# Tuning a minibinder against retinol binding protein 7

The starting design is an 86-residue minibinder that lays its first strand along the edge of a β-sheet in retinol binding protein 7. Every effect on binding here comes from scoring predicted structures, so neither the poses nor the outcomes are measurements.

Target: MAKLMKPQKVIQQNGDVFTIRTISSLRNYAIEFTVGKEFDEETKGVDNQKLKSLVTWDNGRLVCVQIGEKKNRGWVHWLEGDDLHLELTCEDQICKQVFKKVQETS

Starting binder: MELRFYPAKTEAFSTGNTPVLRIEDIPGSDLKRISLRDKDGRERVLEVPAEAAAFLQAFIEQSFVPPDDLIEAVLEAIEEALRESR

This is the structural model for those sequences.
Amino acid sequence: MAKLMKPQKVIQQNGDVFTIRTISSLRNYAIEFTVGKEFDEETKGVDNQKLKSLVTWDNGRLVCVQIGEKKNRGWVHWLEGDDLHLELTCEDQICKQVFKKVQETS
Amino acid sequence: MELRFYPAKTEAFSTGNTPVLRIEDIPGSDLKRISLRDKDGRERVLEVPAEAAAFLQAFIEQSFVPPDDLIEAVLEAIEEALRESR
Repeated sequence: MAKLMKPQKVIQQNGDVFTIRTISSLRNYAIEFTVGKEFDEETKGVDNQKLKSLVTWDNGRLVCVQIGEKKNRGWVHWLEGDDLHLELTCEDQICKQVFKKVQETS
Repeated sequence: MELRFYPAKTEAFSTGNTPVLRIEDIPGSDLKRISLRDKDGRERVLEVPAEAAAFLQAFIEQSFVPPDDLIEAVLEAIEEALRESR
């Protein structure tokens, strides 16, 4: 089995501007947004939906509401220590993910 | 500011609290366990290379499908990852 680069989630913040990027050898994608400012989003190659998205802060959590054809769509990112939590919702589906912070290595 | 993270755990649910898809570490191994539950309640358990599981975790982050479609998407993603490892 060939060794592939381990996928990473990279979050960059400059003031209210965020970039959230997923880097892998299979697929790279990123979104950029300003908290409080609506932006257009499209889930090409996934379920091919066009969205009007808005990210806000709520109790220290980064909350996104995604308005389009499907209802109850959005996500929430938050930190608990060195763990990054992500909860995604769409209609009656929920996905929960946990990521571990890359801490070491010099 | 920049923070970097590795995927660790994924659980996907349809209405209710029991996960229909779980991806998690196997202690002491570089394999990951993928557990799938279909609409009939039948479970399948796969142990795959961490790289293949990580691709699926990244794919799930980008997409969100109903449980039946999620099972098919999981199988397609695993096949694609294995094809790329040849």

The binder's strand makes backbone hydrogen bonds with target K9, I11 and Q13, then with the stretch from target I94 to V102. Binder F5 nestles among target I11, L79, L84 and F99. The first helix and the loop after it cover neighboring surface, including target S24 to L26. Each variant is built on the template, meaning the best design so far, and compared with it.

## 1. F55E

Binder F55, in the first helix, rests against target P7, S24, S25 and L26. With F55E in place, the target is predicted to be engaged better than by the starting design.

The glutamate hydrogen bonds to target S24 and S25 and to the backbone of S25 and L26. This loop offers hydroxyls and amides, which probably suit a carboxylate better than a phenyl ring. F55E enters the template.

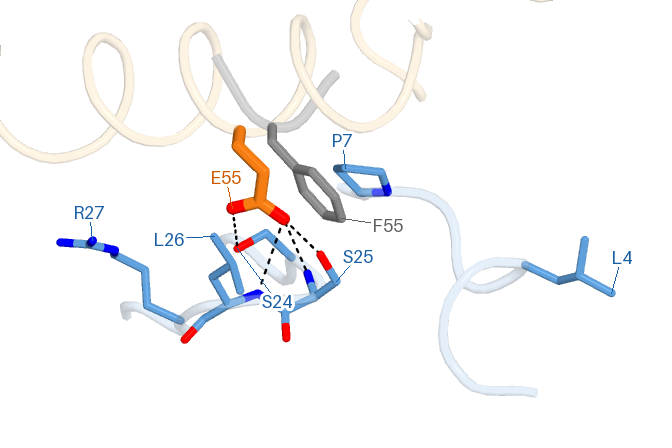
F55E beside target S24, S25 and L26, with the old side chain gray, the new one orange and target residues blue. Dashes in these pictures mark polar contacts in a single prediction; only those that persist from model to model count as bonds in the text.

## 2. Y6Q/E11A/E51R

On the binder's strand, Y6 touches target K6, Q8 and V102, and E11 pairs with the backbone of target K96. Helix residue E51 has no steady contact in this template. After Y6Q/E11A/E51R, the predicted affinity is lower.

Binder Q6 loses target K6 and Q8, and R51 only grazes the target's N-terminal segment. The bond to target K96 moves to binder A12, while binder K9 and T10 lose their partners. Disturbed strand pairing may be the cost, but no single change can be blamed. The template stays.

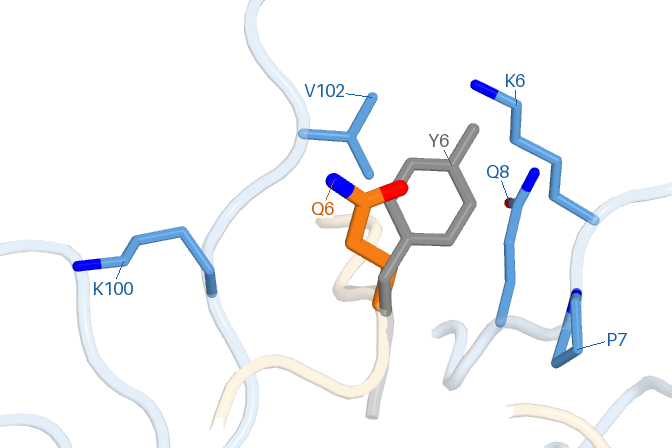
Y6Q with target K6, Q8, K100 and V102.

## 3. F13A/E55Y

Binder F13 lies against target I94 and K96, while E55 bonds to the target's serine loop. Once F13A/E55Y is in the sequence, affinity is expected to be lower.

Binder A13 keeps only its backbone bond, and Y55 touches target L26 without the glutamate's hydrogen bonds. That fits a preference for carboxylate over ring at 55, though losing F13 could also matter. Both changes are dropped.

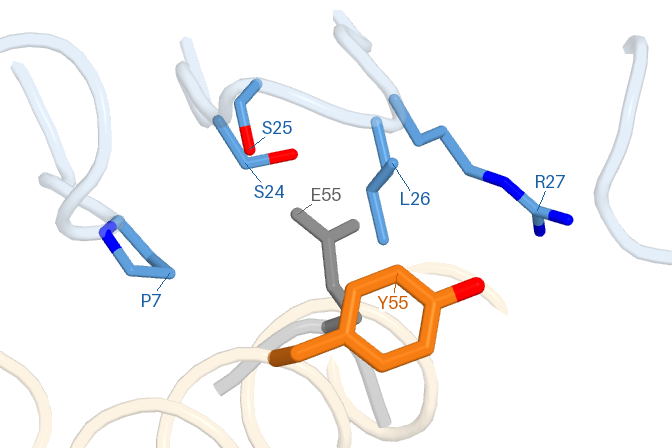
E55Y with target S24, S25 and L26.

## 4. A12V/V65Q

Binder A12, on the strand, just brushes target I94 and C95, and loop residue V65 touches target C90. When you put A12V/V65Q into the binder, modelled affinity rises.

Binder V12 settles against target C95, and Q65 reaches target D47 and K70 as well as C90. Valine favors strands and glutamine suits charged surroundings, so either could be helping. Both join the template.

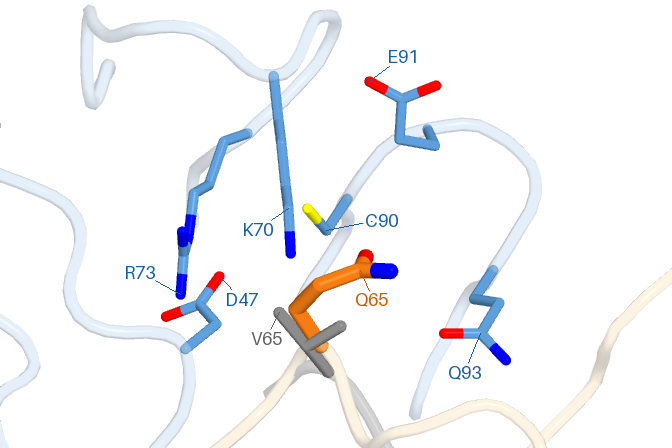
V65Q with target D47, K70 and C90.

## 5. E2R

Binder E2, near the strand's start, lies over target V10 and hydrogen bonds to Q12. With E2R in place, the target is predicted to be engaged about as well as by the template.

Arginine covers the same residues without that bond, and binder R4 gains a salt bridge to target E104. Charge at position 2 seems to matter little. The template keeps E2.

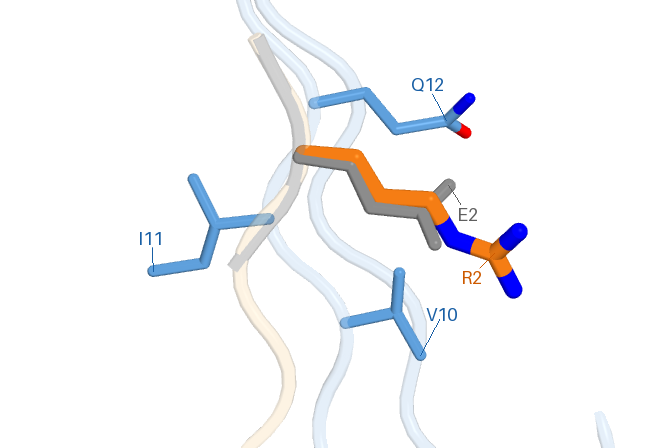
E2R with target V10, I11 and Q12.

## 6. E2K/A58M/E61P

Binder E2 contacts target V10 and Q12, and helix residue A58 bonds through its backbone to target Y29. Loop residue E61 forms a salt bridge with target K9 and a hydrogen bond with T22. After E2K/A58M/E61P, the computed affinity is higher.

Binder M58 reaches target P7, Q8, T22, S24 and F99, while P61 meets target L88, C95 and Q97. K2 stays over target V10 and Q12. Added nonpolar packing plausibly outweighs the lost polar bonds, although the changes are not separated. All are carried forward.

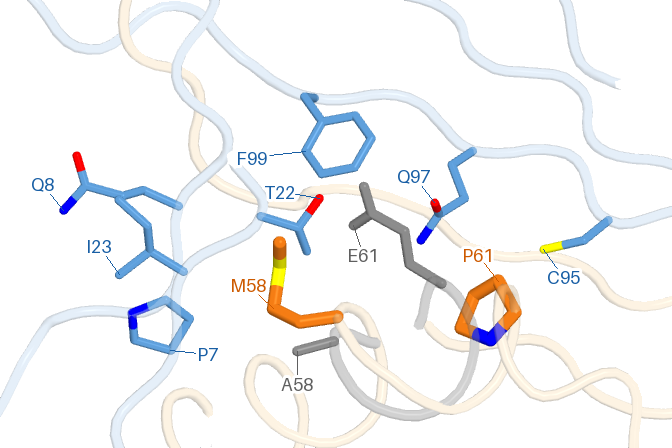
E61P and A58M with target P7, T22, C95, Q97 and F99, the old binder laid onto the new pose.

## 7. P67A

Binder P67, in the second helix, makes only glancing contact with target Q93. Once P67A is in the sequence, predicted affinity is essentially unchanged.

Alanine finds no steady partner, suggesting that this position contributes little. The template keeps its proline.

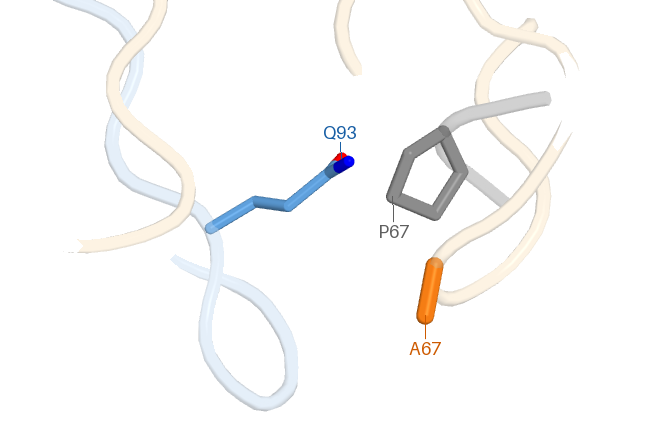
P67A near target Q93.

## 8. P66D

The neighboring binder residue, P66 in the loop, also just skims target Q93. When you put P66D into the binder, predicted affinity rises.

The aspartate has no steady target contact. Binder I60 gains target C95 while F13 and P61 lose some packing, so the contacts do not explain the gain. Aspartate often caps the start of a helix, but that is only a possibility here. P66D joins the template.

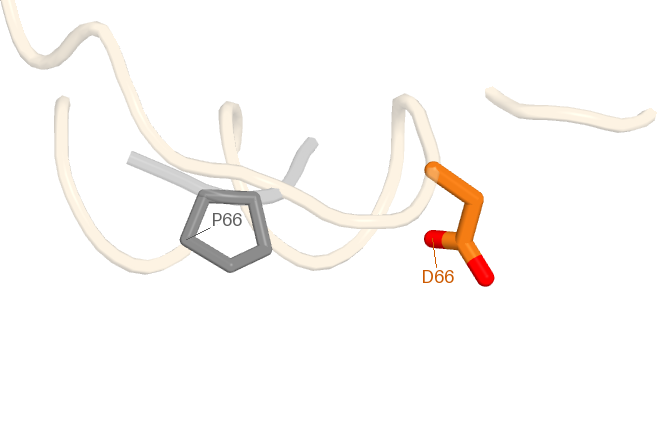
P66D, with the old binder laid onto the new pose and no target residue close enough to draw.

## 9. Y6R/K9G

Binder Y6 touches target K6 and pairs with the backbone of K100. Binder K9 both pairs with and leans on target V98. With Y6R/K9G in place, the target is predicted to be engaged worse than by the template.

Binder R6 reaches target V102 and the backbone of target P7, while G9 keeps only its backbone bond. Glycine could be loosening the strand, but this pair alone cannot show that. Neither change is kept.

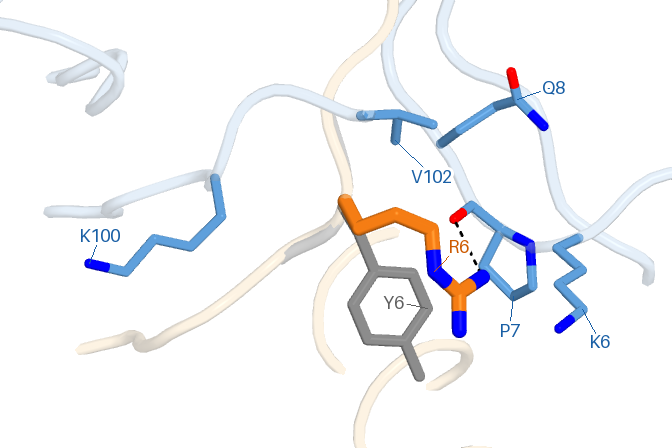
Y6R with target K6, P7, K100 and V102.

## 10. V12F

Binder V12 sits against target Q93 and C95. After V12F, the modelled affinity is lower.

The ring touches the same residues, so the contacts give no clear cause. A compact, β-branched side chain may simply fit this strand position better. V12 stays.

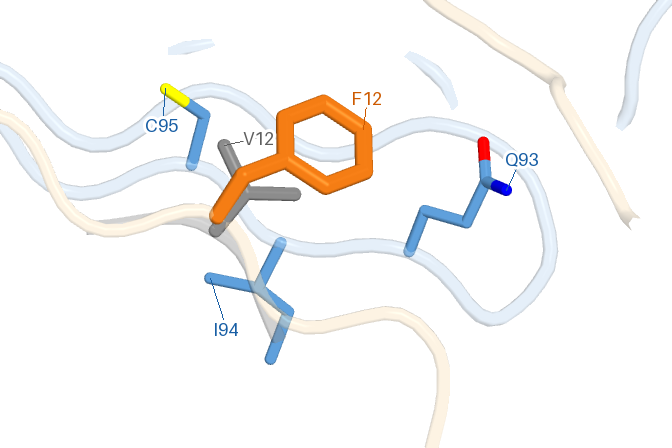
V12F with target Q93, I94 and C95.

## 11. Y6R/F59V

Binder Y6 touches target K6, and loop residue F59 spreads across target T22, R27, N28, Y29 and V46. Once Y6R/F59V is in the sequence, affinity is expected to stay about the same.

Binder R6 lies along target K100 and V102, and V59 touches target L26 and R27. Binder E55 and A81 also pick up target L26, perhaps offsetting the missing ring. The template is unchanged.

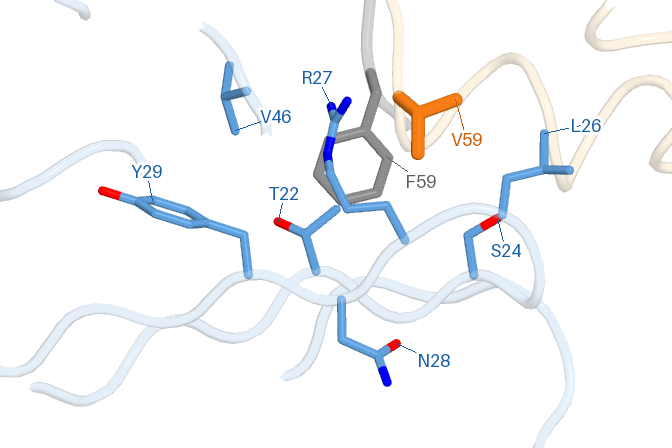
F59V with target T22, L26, R27, Y29 and V46.

## 12. P7F

Binder P7, midway along the strand, rests on target F99. When you put P7F into the binder, predicted affinity falls sharply.

The ring adds contacts with target P7, Q8 and T22, but binder E55 loses its hydrogen bonds to target S25. Binder M58 already occupies this area, so crowding is a likely cause, possibly along with losing proline's backbone constraint. The template keeps P7.

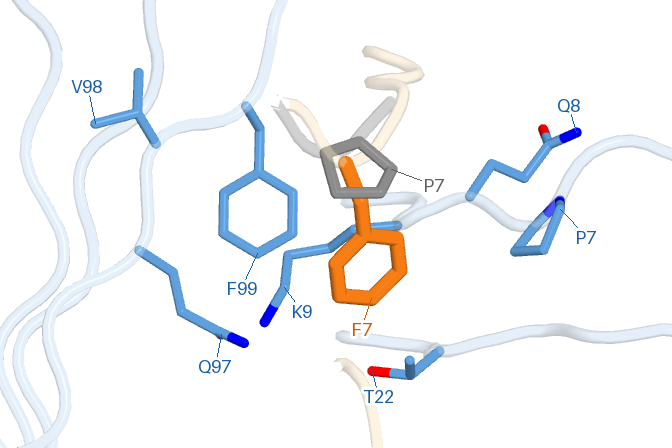
P7F with target P7, Q8, T22 and F99.

## 13. Y6R

Now binder Y6, which touches target K6, is changed alone. With Y6R in place, the target is predicted to be engaged about as well as by the template.

Arginine preserves the backbone bond to target K100 and lies against K100 and V102, so the aromatic ring appears dispensable. This points toward K9G as the problem in variant 9. Y6 remains in the template.

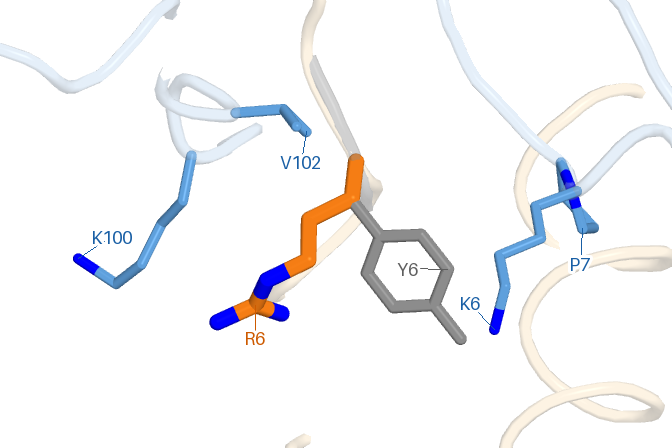
Y6R with target K6, K100 and V102.

## 14. Q62L

Binder Q62, in the loop, touches target C90. After Q62L, the computed affinity is about the same.

Leucine contacts target L88 and C95 instead, apparently an even trade. The change is not carried forward.

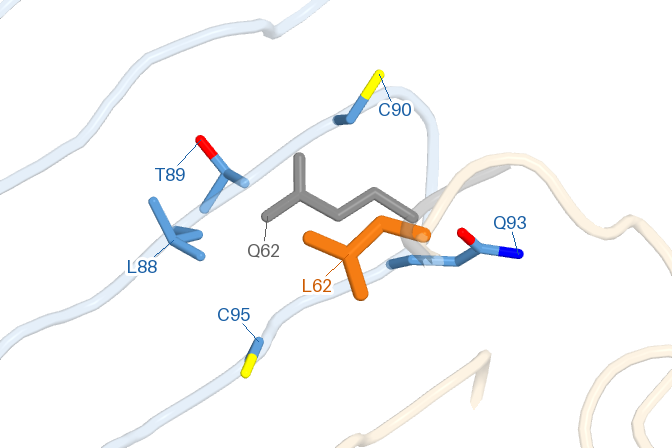
Q62L with target L88, C90 and C95.

## 15. T15P/S63T/P67A

Binder loop residue S63 hydrogen bonds to target K70, while T15, just past the strand, and P67 lack steady contacts. Once T15P/S63T/P67A is in the sequence, predicted affinity is roughly unchanged.

Binder P15 touches target D92, T63 trades target K70 for a backbone bond to Q93, and A67 stays free. These peripheral positions seem tolerant, though opposing effects could cancel. The template stays.

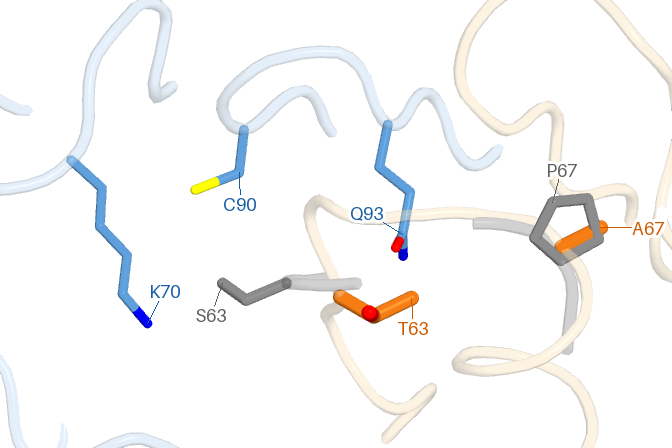
S63T and P67A with target K70, C90 and Q93.

## 16. K9G

Binder K9, which pairs with and leans on target V98, is changed alone. When you put K9G into the binder, modelled affinity falls.

The backbone bond survives, but the packing against target V98 disappears, and binder E55, F59 and I60 each lose contact elsewhere. Lost packing and glycine's flexibility probably both contribute, and this change can account for variant 9. K9 stays.

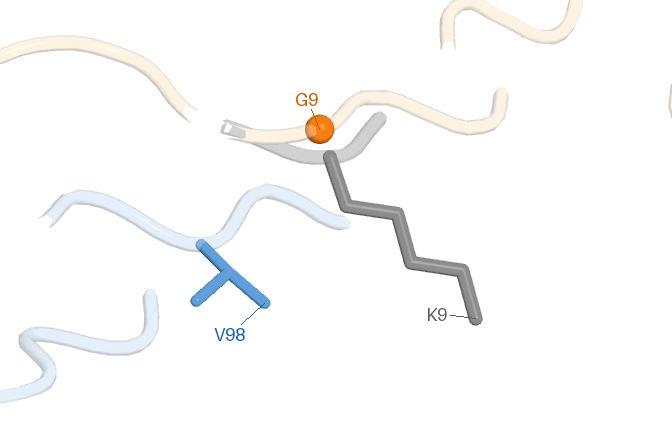
K9G beside target V98.

## What this target wants from a binder

The best design is variant 8, which carries E2K/A12V/F55E/A58M/E61P/V65Q/P66D. Its modelled interface is confident, and it is predicted to bind far better than the starting design.

Final binder: MKLRFYPAKTEVFSTGNTPVLRIEDIPGSDLKRISLRDKDGRERVLEVPAEAAAELQMFIPQSFQDPDDLIEAVLEAIEEALRESR

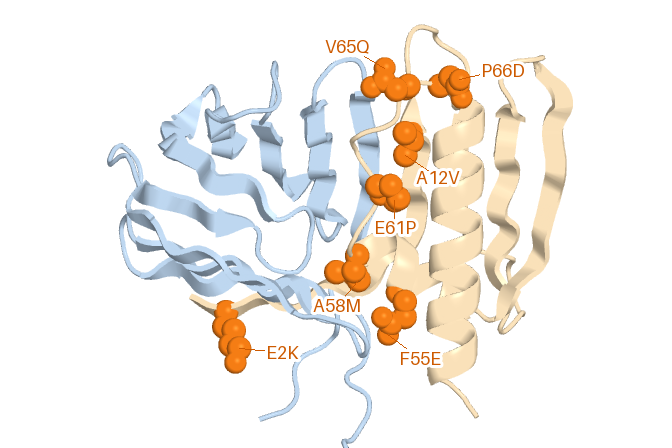
The final complex, with the target pale blue, the binder pale orange and side chains that differ from the start as orange spheres.

The predictions favor a binder strand paired continuously with the target's sheet. Along it, they favor proline at 7 over target F99, a side chain at 9 that can lean on target V98, and compact valine at 12 against target C95. Binder F5 looks like a hydrophobic anchor, although it is never varied.

On the helix, they favor a carboxylate at binder position 55 to accept hydrogen bonds from target S24 and S25. Methionine at 58, proline at 61 and glutamine at 65 belong to favorable combinations, with their individual shares unknown. Aspartate at 66 is favored without steady contact. Binder positions 2, 6, 62 and 67 each tolerate the single change tried there.

The predictions argue against glycine at binder position 9 and aromatic rings at 12 or 55. Most of all, they argue against a bulky ring at 7, where extra contacts come with a much poorer predicted interface.